Mutating a minibinder against a Sulfobacillus DUF2442 protein

The target was a DUF2442 domain-containing protein from Sulfobacillus: MHPPTRRIQRVFPIYPTYLLLEFDTGEYRIADFSAEVERGGKLFEPLKQWAFFRQVQVDEDQISIVWPNGLDVDPGVLYVESKPITIRQLMES

The starting design was a 67-residue minibinder: MSPSEKAKILGQSILDFFEKIPNVPESTKEEMKRLLKEVEESSDEDERIELLERMLAVAKKAQEEAQ

Computed backbone of the complex, before any changes:
Amino acid sequence: MHPPTRRIQRVFPIYPTYLLLEFDTGEYRIADFSAEVERGGKLFEPLKQWAFFRQVQVDEDQISIVWPNGLDVDPGVLYVESKPITIRQLMES
Amino acid sequence: MSPSEKAKILGQSILDFFEKIPNVPESTKEEMKRLLKEVEESSDEDERIELLERMLAVAKKAQEEAQ
């Protein structure tokens, strides 16, 4: 059974290097990019800078999240690798 | 980071998202700024969480209406 593909409705960058993701189901999930940033790589290196990291947007077709340097991440990957969270859990974590 | 600091950061992130939405009525912009100020001034965690959820709802409605 493959995990369902979900669309991301909204993305909210929070303290480096975390994103709060709102999926089309109304579910919130927290995504942590610290490992990718630590490993580096041409496209992930700029995420070390909060001013750049916070420029993330959902693309107009809701197919991916994108940063201005062309880095995109598939919603299915984000769903599998993120963790469910409520706003209360985020505040308390 | 304290819950109040996290609430301010999330609140600002919601406002940043909201400010990118075109053609939002001025009254809605005023409501969103008022909500963030209330988050920043609140000493009650339950109140801050409710205010943040209201900010999310306002941003969602504004985005849907802009489409």
């Amino acid at each position: 059974m493959h995990p369902p593909t979900r669309r991301i409705q909204r993305v909210f960058p929070i303290y480096p290097t975390y994103l709060l993701l709102e999926f089309d189901t109304g579910e919130y999930r927290i995504a942590d990019f610290s490992a990718e940033v630590e490993r580096g790589g041409k496209l992930f290196e700029p995420l070390k800078q909060w001013a750049f990291f916070r420029q993330v947007q959902v693309d107009e077709d809701q197919i991916s999240i994108v940063w201005p340097n062309g880095l995109d991440v598939d919603p299915g990957v984000l769903y599998v690798e993120s963790k469910p969270i409520t706003i209360r859990q985020l505040m308390e974590s | 980071m304290s819950p109040s600091e996290k609430a301010k950061i999330l609140g600002q992130s919601i406002l940043d998202f909201f400010e990118k939405i075109p053609n939002v009525p001025e009254s809605t912009k005023e409501e969103m700024k008022r909500l963030l100020k209330e988050v920043e001034e609140s000493s009650d965690e339950d109140e801050r969480i409710e205010l943040l959820e209201r900010m999310l709802a306002v941003a969602k409605k504004a985005q849907e209406e802009a489409q």

The target's site combined strands, carrying Arg10, Phe12, Ile14 and Leu20, with a helix carrying Ile87, Arg88 and Met91. The binder met it with helices 1 and 3. Binder Leu10, Ile14, Ile49, Leu52 and Leu56 covered the hydrophobic side chains, while Asp16 and Asp46 formed salt bridges with target Arg54 and Arg88, respectively.

All structures and outcomes here were computed, and none was tested experimentally. Each design was made from, and compared with, the best so far, called the current lead.

Design 1. In this binder, D16V, D46H and I49V were predicted to reduce binding sharply. No reliable pose emerged. Both aspartate salt bridges became impossible, and the side chain against target Arg88 and Met91 was shortened. Losing the charge pairs was a plausible cause, but the mutations could not be judged separately.

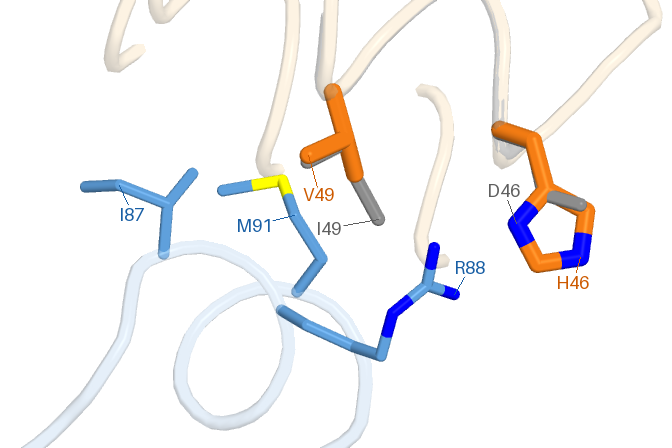
I49V and D46H overlaid on the earlier pose near target Ile87, Arg88 and Met91, with old side chains gray, new ones orange and target residues blue. In every panel, a dashed line is a polar contact in that particular model; the text goes by what most predictions agree on, which may be fewer bonds.

Design 2. After K60W, the modelled binder held the target far more loosely than the current lead did. Lys60, on helix 3, had rested against target Arg10 despite their like charges. Tryptophan removed that repulsion, yet left no dependable placement, suggesting that a large, rigid ring fitted this polar edge poorly.

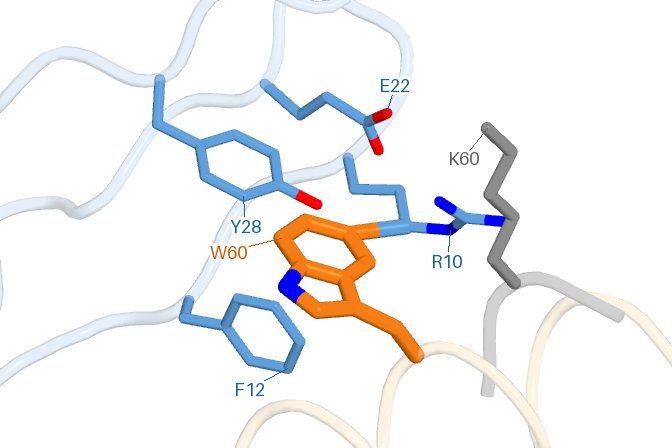
K60W with target Arg10, Phe12, Glu22 and Tyr28.

Design 3. Following L10F, D16K and L52I, the complex showed impaired predicted binding. Phe10 reached target Phe12, Ile14 and Leu90 but lost Met91, Lys16 gave up the Arg54 salt bridge, and Ile52 kept Met91 but lost Ile87. Binder Lys6 also let go of Leu90 and Met91. These losses apparently outweighed the ring's wider reach and new links from binder Lys60 to Glu22 and Tyr28.

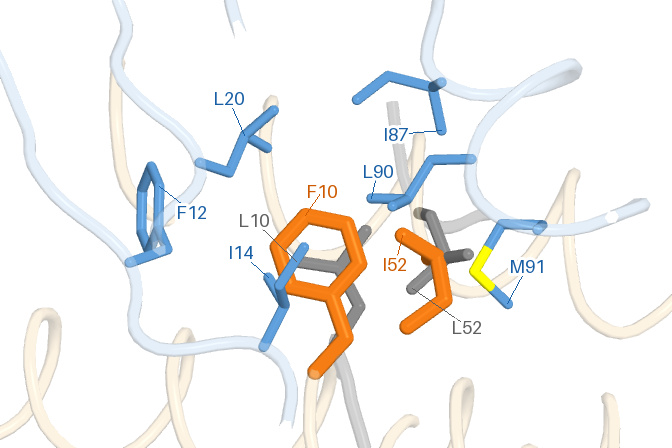
L10F and L52I with target Phe12, Ile14, Leu20, Ile87, Leu90 and Met91.

Design 4. My read of the prediction for K6I, D46M and L56Q was a large loss in affinity. Lys6 had hydrogen-bonded to the backbone of target Leu90 and Ser93, which an isoleucine side chain cannot do. Met46 could not form the Arg88 salt bridge, and Gln56 put a polar group where leucine had covered Phe12 and Ile87. With the pose unresolved, each remained a suspect.

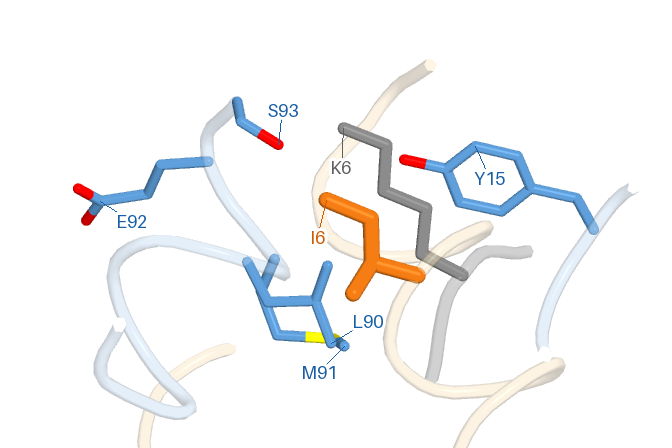
K6I overlaid on the earlier pose near target Leu90, Met91, Glu92 and Ser93.

Design 5. With K6M, S13A and D46Y, the binder was expected to bind much less tightly. The complex had no trustworthy arrangement. Methionine kept lysine's length without its hydrogen-bonding tip, alanine lacked the hydroxyl that had reached the backbone of target Pro13, and tyrosine offered Arg88 no negative charge. The combined loss of polar anchors may have been responsible.

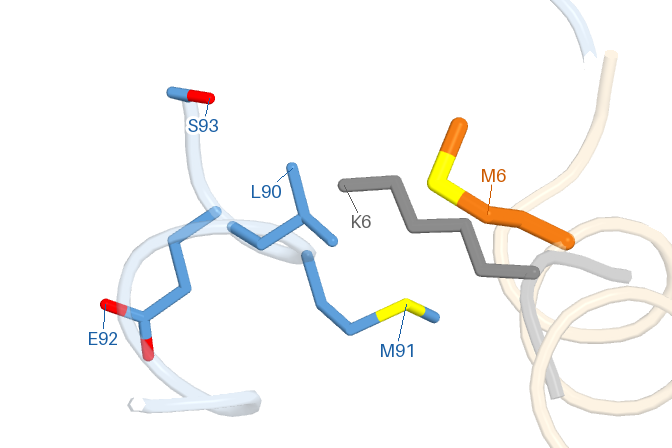
K6M with target Leu90, Met91, Glu92 and Ser93.

Design 6. In this binder, I49V did not appreciably alter predicted binding, and the starting design remained the current lead. Valine kept isoleucine's contacts with target Arg88 and Met91 and added Ile87, with small shifts elsewhere. A smaller hydrophobic residue seemed sufficient here, pointing to the aspartate mutations as the likelier problem in design 1.

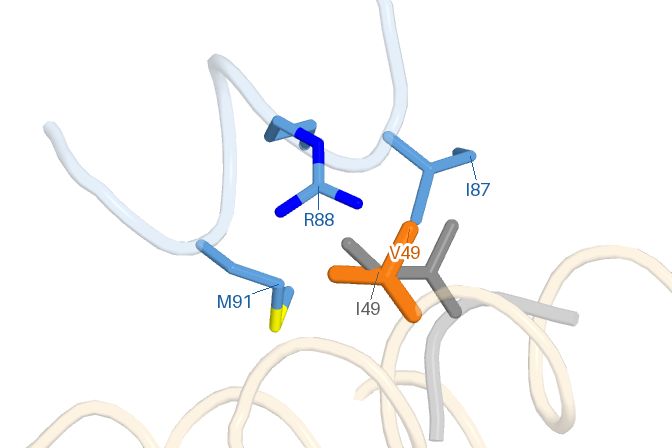
I49V with target Ile87, Arg88 and Met91.

Design 7. After K6R, S13P and D46N, the computed hold on the target was far looser than the current lead's. No pose was convincing. Arginine preserved the charge at position 6, but proline removed the hydroxyl directed at target Pro13 and could have distorted helix 1. Asparagine mimicked Asp46 in shape while lacking its charge for Arg88.

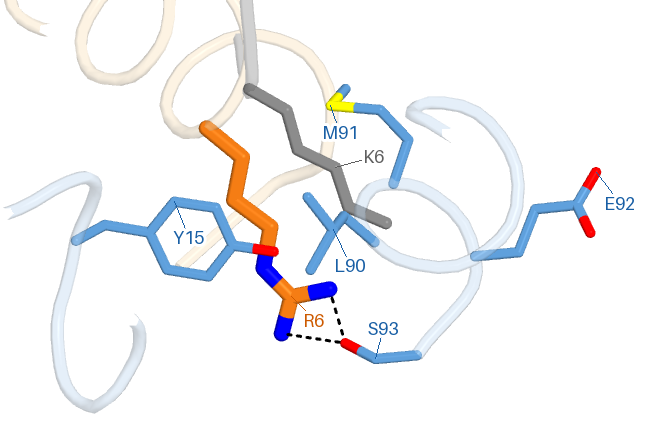
K6R with target Tyr15, Leu90, Met91 and Ser93.

Design 8. Following P3A, F17Q and R48F, the complex showed improved predicted binding, and this design became the current lead. Ala3 settled against target Met91, which proline had only grazed. Phe48 also met Met91, whereas arginine had made no lasting contact. Gln17 kept Phe12 but released Arg10. Binder Glu45 gained a salt bridge to Arg88, and the Leu56 backbone hydrogen-bonded to Arg10 as Lys60 and Gln63 loosened from it. Better burial of Met91 may have helped, though no mutation was tested alone.

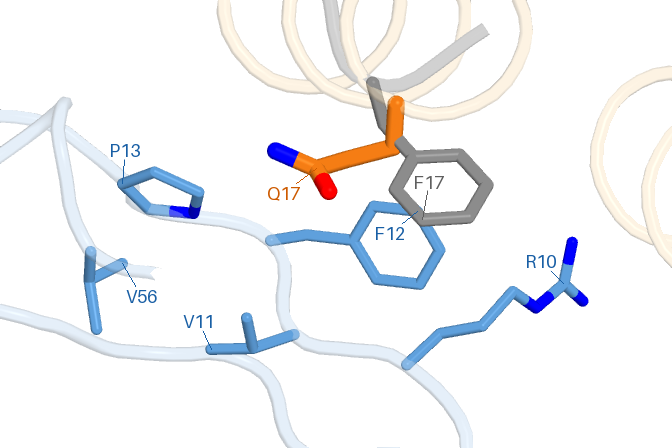
F17Q with target Arg10, Val11, Phe12, Pro13 and Val56.

Design 9. For I14V, F48Y and E53M, I read the prediction as a steep drop in affinity. Valine shortened the side chain against target Phe12, tyrosine added a hydroxyl to the ring beside Met91, and methionine replaced a glutamate lying against Ile87. The binder could not be placed reliably, and the earlier contacts did not explain so large an effect.

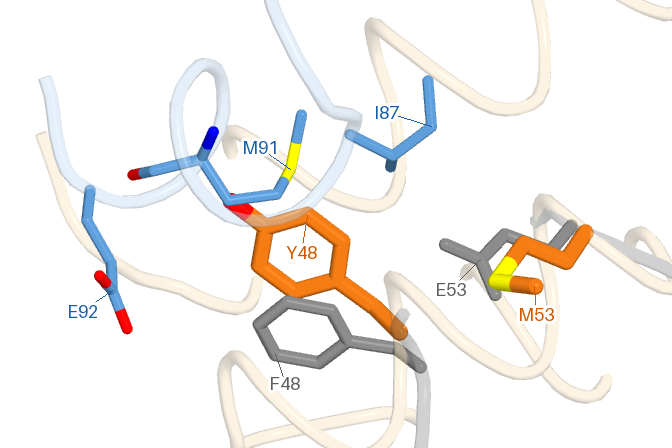
E53M and F48Y overlaid on the earlier pose near target Ile87, Met91 and Glu92.

Design 10. With L52W, L56Q and K60Y, the binder was expected to bind far less tightly. No credible pose was found. Tryptophan may have crowded target Ile87 and Met91, where Leu52 had fitted, and glutamine weakened the hydrophobic cover over Phe12, Tyr28 and Ile87. Tyrosine again put a ring at position 60, where lysine had only brushed Arg10 and Gly26.

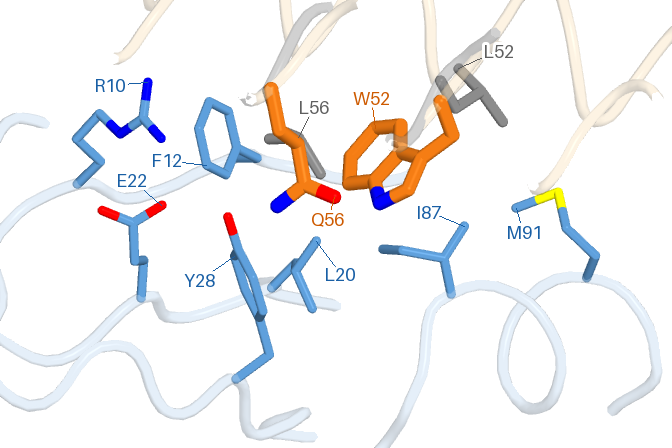
L56Q and L52W overlaid on the earlier pose near target Phe12, Tyr28, Ile87 and Met91.

Design 11. In this binder, K6R left predicted binding about the same and was not carried forward. Lysine had lain against target Met91 and hydrogen-bonded to Ser93. Arginine kept the Met91 contact and bonded to the backbone of Leu90, Met91 and Ser93. Either long, positive donor seemed suitable, making S13P or D46N the likelier cause in design 7.

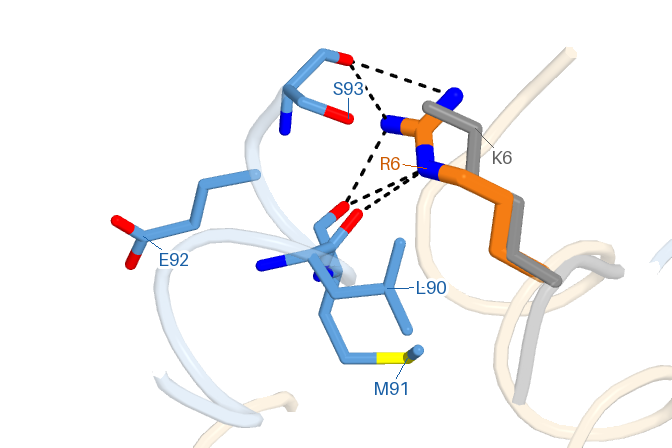
K6R with target Leu90, Met91, Glu92 and Ser93.

Design 12. After A59H, the modelled binder held on more tightly than the current lead, and replaced it. Alanine, on helix 3, had scarcely reached target Arg10. Histidine hydrogen-bonded to Arg10 and lay against both it and Phe12. Binder Gln17 also gained Pro13, and Lys60 returned to Arg10. A polar ring probably suited this boundary between charged and aromatic side chains.

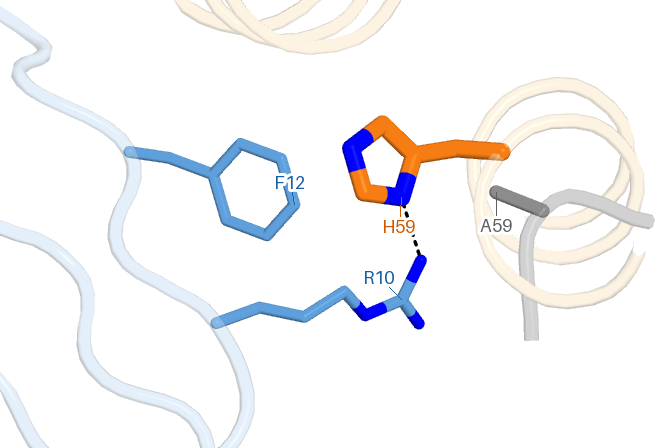
A59H with target Arg10 and Phe12.

Design 13. Following L10E, the complex showed severely impaired predicted binding. Leu10 had nestled among target Leu20, Ile87 and Met91, and with glutamate no firm pose remained. The likely reason was the cost of stripping water from a charge in a hydrophobic patch.

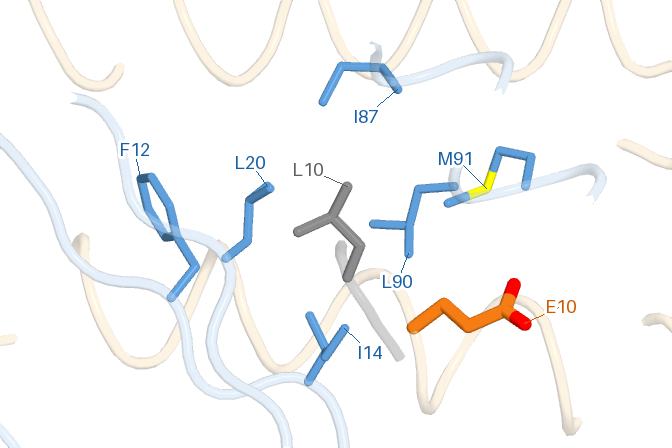
L10E overlaid on the earlier pose near target Phe12, Leu20, Ile87 and Met91.

Design 14. My reading of the computed result for K20R, E53V and L56E was a major loss in affinity. Lys20 had hydrogen-bonded to the backbone of target Val56, as arginine in principle could, and Glu53 had only skimmed Ile87. Placing a charge where Leu56 had covered Phe12 and Ile87 looked most damaging, although the uncertain pose could not confirm this.

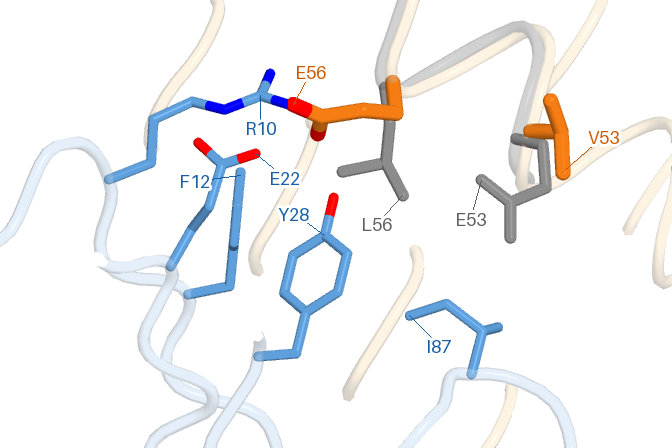
L56E and E53V overlaid on the earlier pose near target Arg10, Phe12, Tyr28 and Ile87.

Design 15. With I49T, L52E and Q63K, the binder was expected to bind much more weakly. Its position on the target became unclear. Threonine and glutamate brought polar groups to positions that had covered target Met91, while lysine set a positive charge where Gln63 had touched Arg10. Any of these mismatches could have contributed.

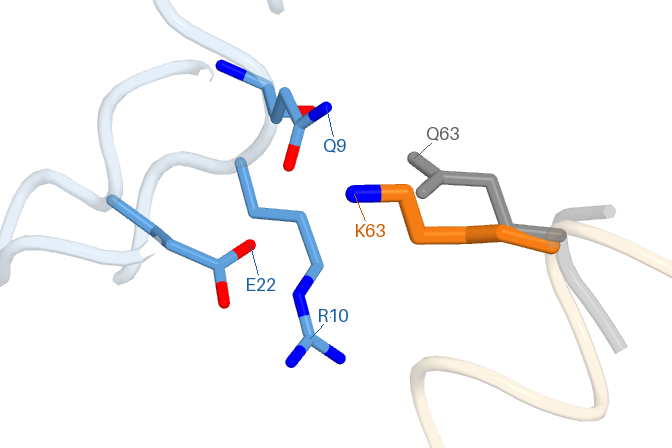
Q63K overlaid on the earlier pose near target Gln9, Arg10 and Glu22.

Design 16. In this binder, E53D, L56M and H59N were predicted to reduce binding greatly. No well-defined complex resulted. Aspartate shortened a marginal contact with target Ile87, and methionine changed the shape presented to Phe12 and Ile87. Asparagine could still hydrogen-bond, but lacked the ring that had met Arg10 and Phe12. Shape may therefore have mattered even where the chemistry stayed similar.

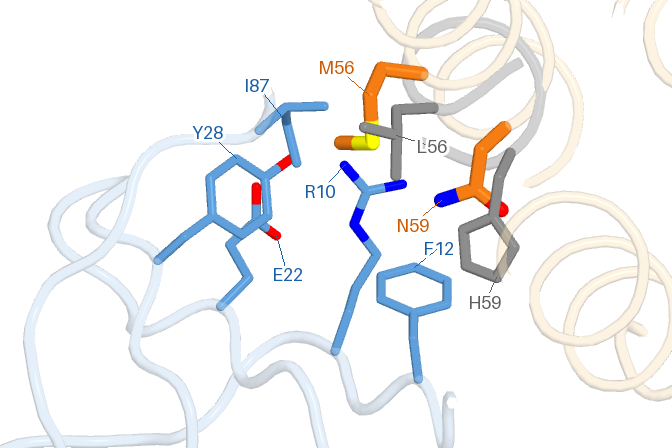
L56M and H59N overlaid on the earlier pose near target Arg10, Phe12, Tyr28 and Ile87.

The best overall was design 12, which carried P3A, F17Q, R48F and A59H and was predicted to bind far better than the start, with a confidently modelled interface: MSASEKAKILGQSILDQFEKIPNVPESTKEEMKRLLKEVEESSDEDEFIELLERMLAVHKKAQEEAQ

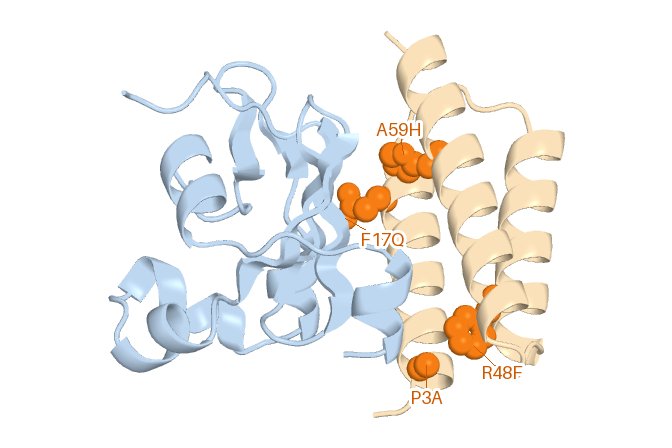
The final complex, with the target pale blue, the binder pale orange and side chains differing from the start as orange spheres.

The predictions favored hydrophobic cover for target Phe12, Leu20, Ile87 and Met91. The binder supplied it with leucine at 10, 52 and 56, isoleucine at 14, isoleucine or valine at 49, and Ala3 and Phe48, which arrived together with Gln17. The clearest single gain was histidine at 59, against target Arg10 and Phe12.

Around that core, the favored designs kept polar partners: lysine or arginine at 6, plus Ser13 and Lys20, for the target's backbone, Asp16 for Arg54, and Glu45 and Asp46 for Arg88. Flexible Lys60 ended up paired with target Glu22 and Gln9.

The predictions argued most directly against a negative charge at 10 and tryptophan at 60. They also discouraged replacing Asp46, Leu52 or Leu56, though those positions were only ever mutated in combination with others.